Designing a nanobody against a Bosea tetratricopeptide repeat protein

The target is a tetratricopeptide repeat protein from an unclassified Bosea, possibly a single domain of it: MTVGLLALGAAAASLPETLRASPFAALSPRLMMKEPFREEALRDFADRADTFQADRWCSVAALQGAALLRAVSAERALSAGAADADAGLEALKRSASSLLGCSPTLGFAWFALYWVEVNRFGPTERALSYLEMSYSTAPREAWTALMRNEAATRVLALVSSQVRAEILEEWRDLLKAGLFDHASRVLARADAARRETLVAALTGLDPDTLKWFPSYLGRVGLELELPGIRDDPSAERDRARRFR

The starting nanobody, numbered sequentially along its chain, is: QVQLVETGGGLVQAGGSLRLSCAASGRSISIYNLAWFRQAPGTEREFVALINPVDVTHYADSVKGRFVISRDNDKNMAYLQMNSLKSEDTAIYYCGALRRFRGPNIYSADNIDYWGQGTQVTVSS

All structures and binding effects here are computed predictions, not measurements.

Is the binder's CDR3 mutation A109P a gain or a loss for predicted binding?

Result: Seemingly a gain. Neither alanine nor proline keeps a steady hold on the target, so contacts do not explain it, though proline may stiffen the loop. This variant replaces the starting design as the reference.

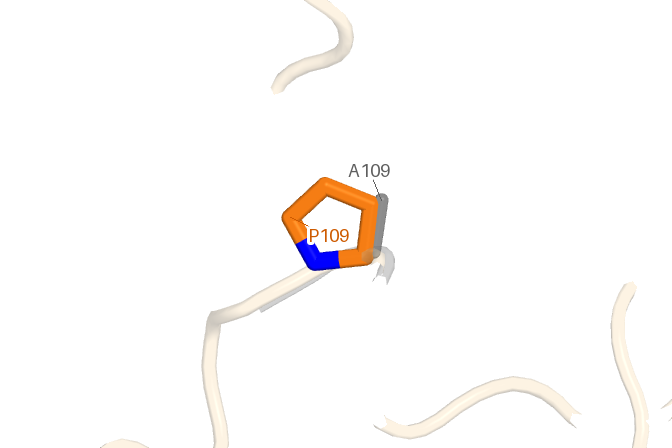
A109P, with no target residue near enough to draw; close-ups show old side chains in gray, new ones in orange and target residues in blue. Only one of the repeated predictions is pictured each time, with dashes for its possible hydrogen bonds; the description keeps to bonds found in a majority of the models.

Do N33A in CDR1 and P53L in CDR2 strengthen the binder's modelled hold?

Result: Yes, they strengthen it. N33 grazes target W110 and M133, and alanine grazes only M133. Position 53 keeps its backbone hydrogen bond to target R126 but trades W110 for S129 and Y130, whose ring suits a nonpolar neighbor. Binder I31 and R99 also gain hydrogen bonds to S129, while H58 loses one to target L100. Neither mutation can be credited alone, and both carry forward.

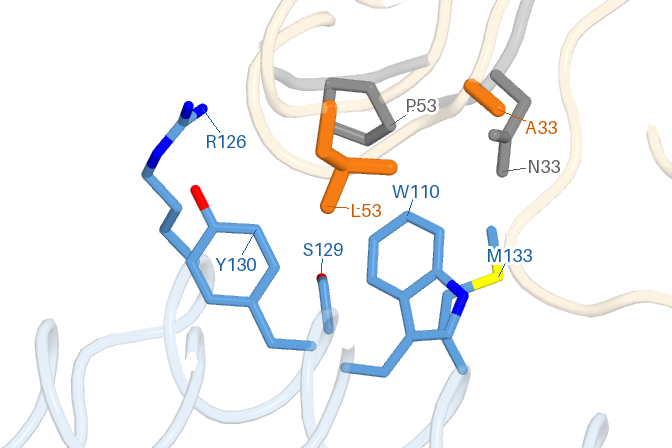
P53L and N33A with target W110, R126, S129, Y130 and M133.

Can a variant with I31T in CDR1 and P104D in CDR3 out-bind the reference in the model?

Result: No, it falls far short, with no reliable placement on the target. In the reference, I31 rests against target E125 and its backbone bonds to S129, while binder P104 has no steady contact. Smaller, polar threonine may fit poorly, or losing proline may loosen CDR3.

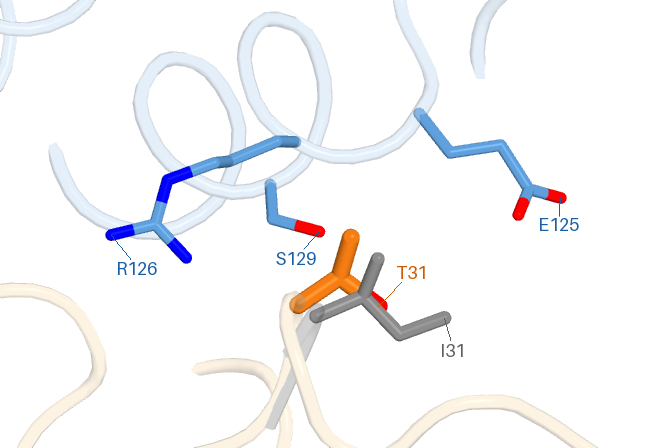
I31T overlaid on the reference pose, with target E125, R126 and S129.

Is pairing H58N in CDR2 with R99W in CDR3 neutral for predicted binding?

Result: No, it is severely detrimental, and the complex becomes uncertain. H58 lies against target G101 and P104, and R99 forms a hydrogen bond to S129 and a salt bridge with E132. Asparagine lacks the ring and tryptophan the charge, so either could be responsible.

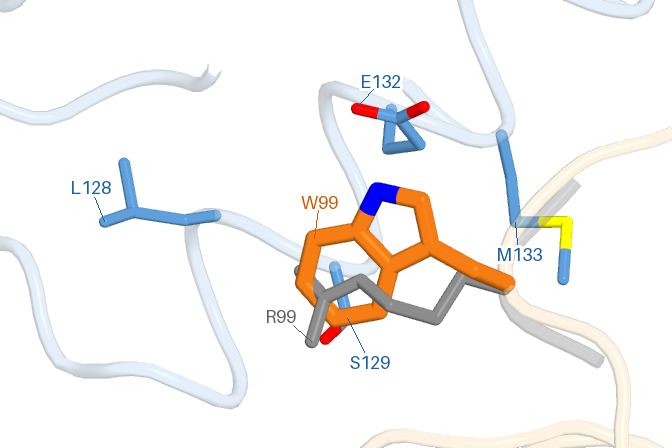
R99W with target L128, S129, E132 and M133.

What happens to predicted affinity when I31M is introduced alone?

Result: It falls steeply. Methionine still touches target E125 and adds R126, but the backbone bond to S129 disappears. Isoleucine's branched shape may hold CDR1 where that bond can form.

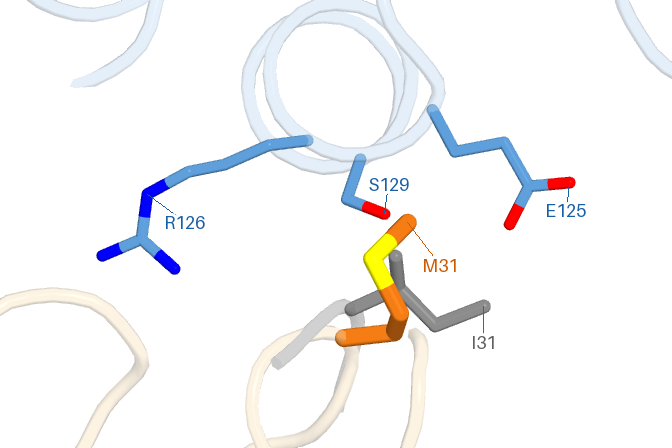
I31M with target E125, R126 and S129.

In which direction do V54S in CDR2 and R100S in CDR3 shift predicted affinity?

Result: Sharply downward, with no dependable binding position. V54 nestles against target L113 and Y130. R100 forms salt bridges with E132 and E166 and lies along S136 and Q162. Short, polar serine probably replaces neither well, but the two effects cannot be separated.

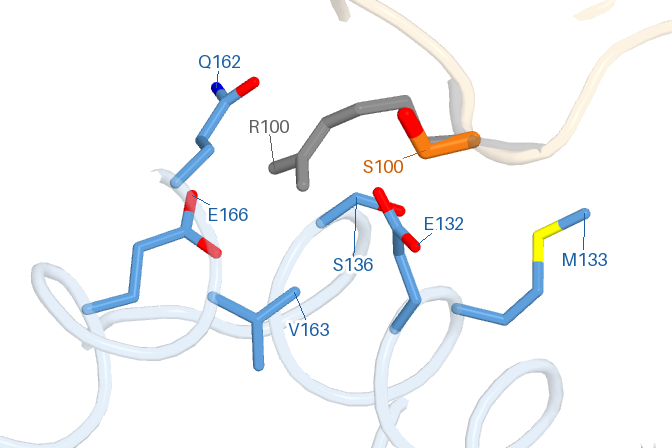
R100S overlaid on the reference pose, with target E132, M133, S136, Q162, V163 and E166.

Would you call L53F with R99T a predicted gain or loss?

Result: Seemingly a large loss, and the model cannot place the binder with confidence. Phenylalanine adds bulk where L53 meets target S129 and Y130, and threonine cannot reproduce R99's salt bridge with E132. Both replacements of R99 so far accompany heavy losses, though each has a second mutation.

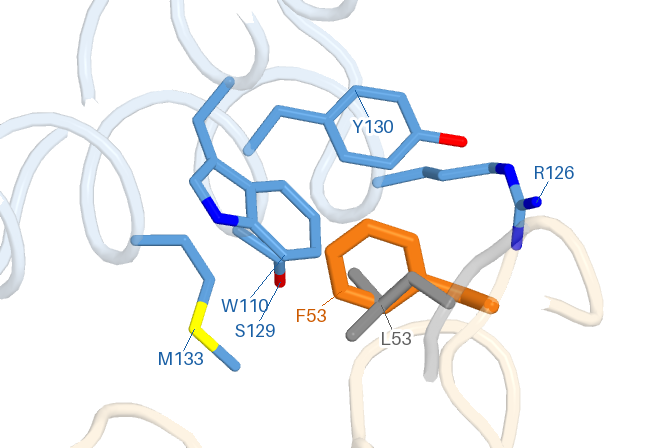
L53F overlaid on the reference pose, with target W110, R126, S129, Y130 and M133.

Does S30R in CDR1, together with L53W, strengthen predicted binding?

Result: No, it gets much weaker, and no convincing complex emerges. S30 and L53 both bond to target R126 through their backbones. Arginine might repel R126, or tryptophan might crowd the space beside Y130.

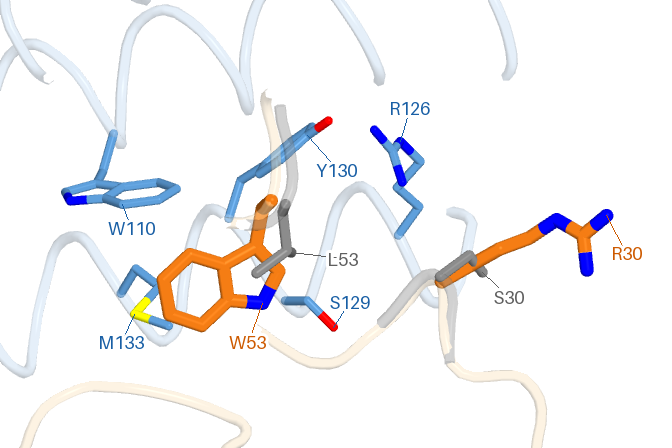
L53W and S30R overlaid on the reference pose, with target W110, R126, S129, Y130 and M133.

Can N52L in CDR2 with L98F in CDR3 out-bind the reference in the model?

Result: Yes, the pair can. L52 keeps asparagine's contact with target W110 and adds L100, while F98 settles against M133, which leucine only brushes. Binder L53 trades S129 for W110, and H58 regains its bond to the backbone of target L100. Fuller coverage of this hydrophobic surface plausibly explains the joint gain. Both mutations join the reference.

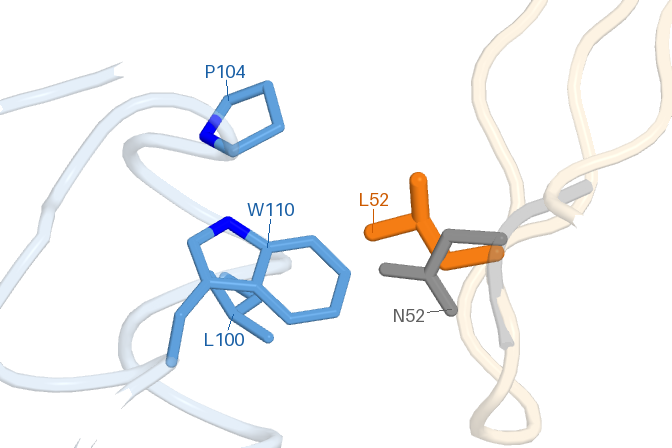
N52L with target L100, P104 and W110.

Is S30R on its own neutral for predicted binding?

Result: Yes, about neutral, so it is not kept. The bond to target R126 survives, as it uses the binder's backbone. This points to L53W as the likelier cause of the earlier loss, although the reference has since changed.

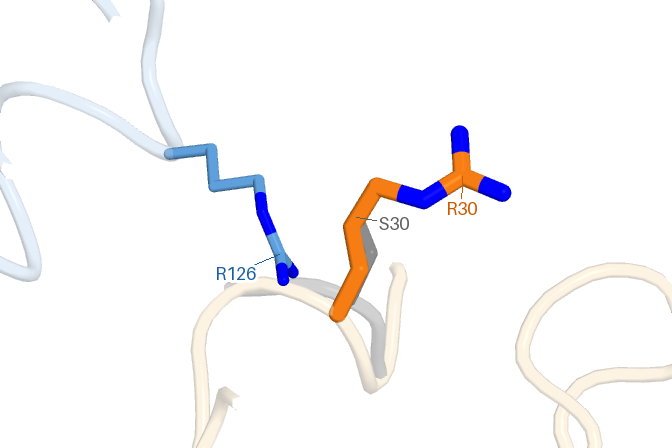
S30R with target R126.

What happens to predicted affinity with R27T in CDR1 and R100P in CDR3?

Result: It falls a long way. T27 loses arginine's salt bridge with target E125, and P100 touches only E132, forming neither of R100's salt bridges. Binder I31 also loses its bond to S129, and F98 leaves M133. Lost charge pairing, a loop distorted by proline, or both may be the cause.

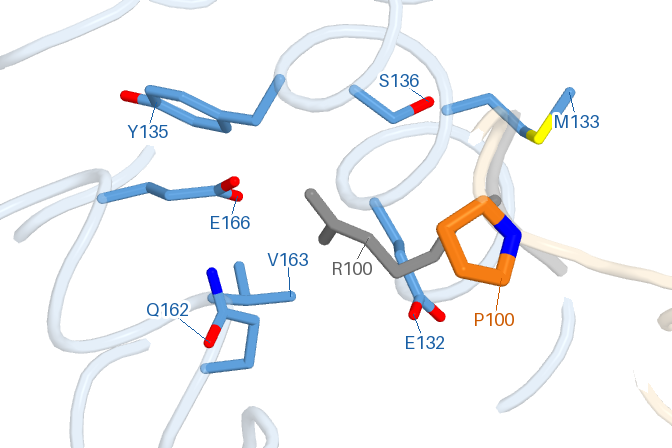
R100P with target E132, M133, Y135, S136, Q162, V163 and E166.

Which way does V56Y in CDR2 shift predicted affinity?

Result: Steeply downward. Valine sits against target S97, whereas tyrosine finds no lasting contact and the binder shifts position. L53 loses target W110, and V54 loses L113 and Y130. The ring seems too large for this spot.

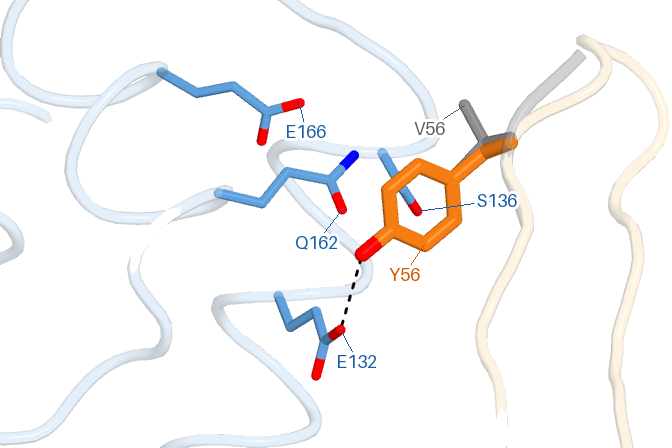
V56Y with the old binder overlaid on the new pose, and target E132, S136, Q162 and E166.

Are R100M and F101M, both in CDR3, a predicted gain or loss?

Result: Seemingly a wash, so the reference stands. M100 gives up both salt bridges but still lies against target E132 and Q162. M101 trades M133 for S136, keeping T137 and the backbone bond to S136. Length may matter more than charge at position 100, unless F101M offsets a loss.

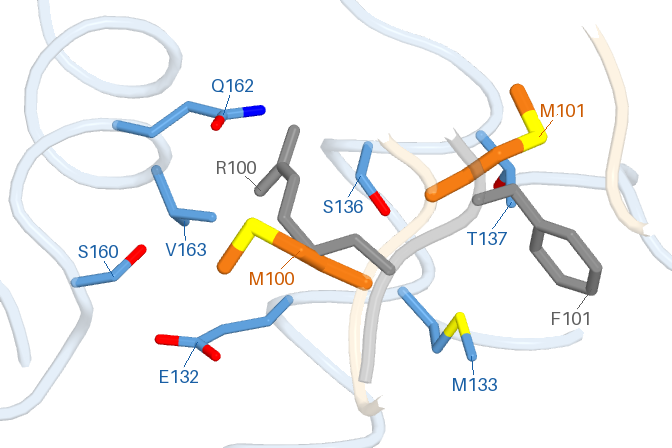
R100M and F101M with target E132, M133, S136, T137, S160, Q162 and V163.

Does L53Y with F101S strengthen the modelled hold?

Result: No, it weakens it greatly. Y53 keeps leucine's contacts and adds a hydrogen bond to the backbone of target S129, so a ring can fit here. S101 bonds to S136 but loses phenylalanine's contacts with M133 and T137. Binder I31 also loses its bond to S129, and R100 its salt bridge with E132. Either mutation could be responsible.

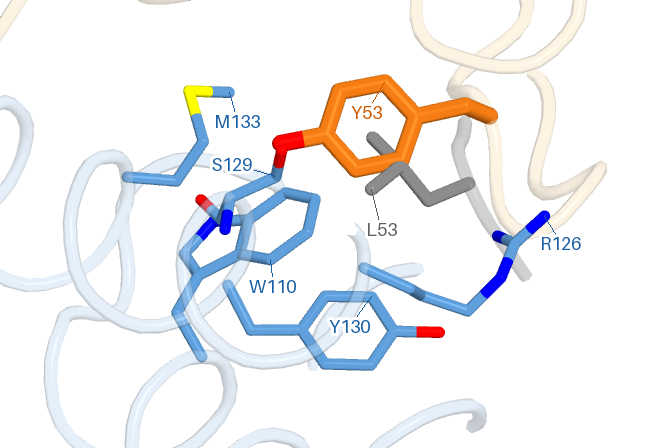
L53Y with target W110, R126, S129, Y130 and M133.

The best design carries N33A, N52L, P53L, L98F and A109P. It has a confidently modelled interface and is predicted to bind far better than the start: QVQLVETGGGLVQAGGSLRLSCAASGRSISIYALAWFRQAPGTEREFVALILLVDVTHYADSVKGRFVISRDNDKNMAYLQMNSLKSEDTAIYYCGAFRRFRGPNIYSPDNIDYWGQGTQVTVSS

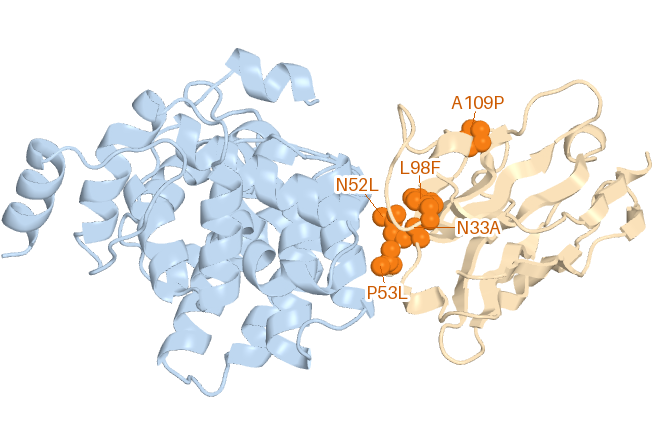
The final complex, with the target in pale blue, the binder in pale orange and the changed side chains as orange spheres.

The predictions favor a binder that covers the target's hydrophobic helical surface. Aliphatic residues at binder positions 52, 53 and 54 meet target L100, W110, L113 and Y130, while F98 and a sizeable nonpolar residue at 101 cover M133 and T137. Position 56 favors compact valine, and proline helps at 109 without steady contact.

Around this core, the favored design keeps I31 with its backbone bond to target S129, R27 paired with E125, H58 against G101 and P104, and R99 bonded to S129. Position 100 appears to need a long side chain beside target E132 and Q162, while position 30 accepts serine or arginine.

The clearest mutations to avoid are I31M and V56Y. Aromatics at 53, serine at 54, 100 or 101, proline at 100 and replacements of R99 also accompany large predicted losses, but only in pairs, so the case against each is less certain.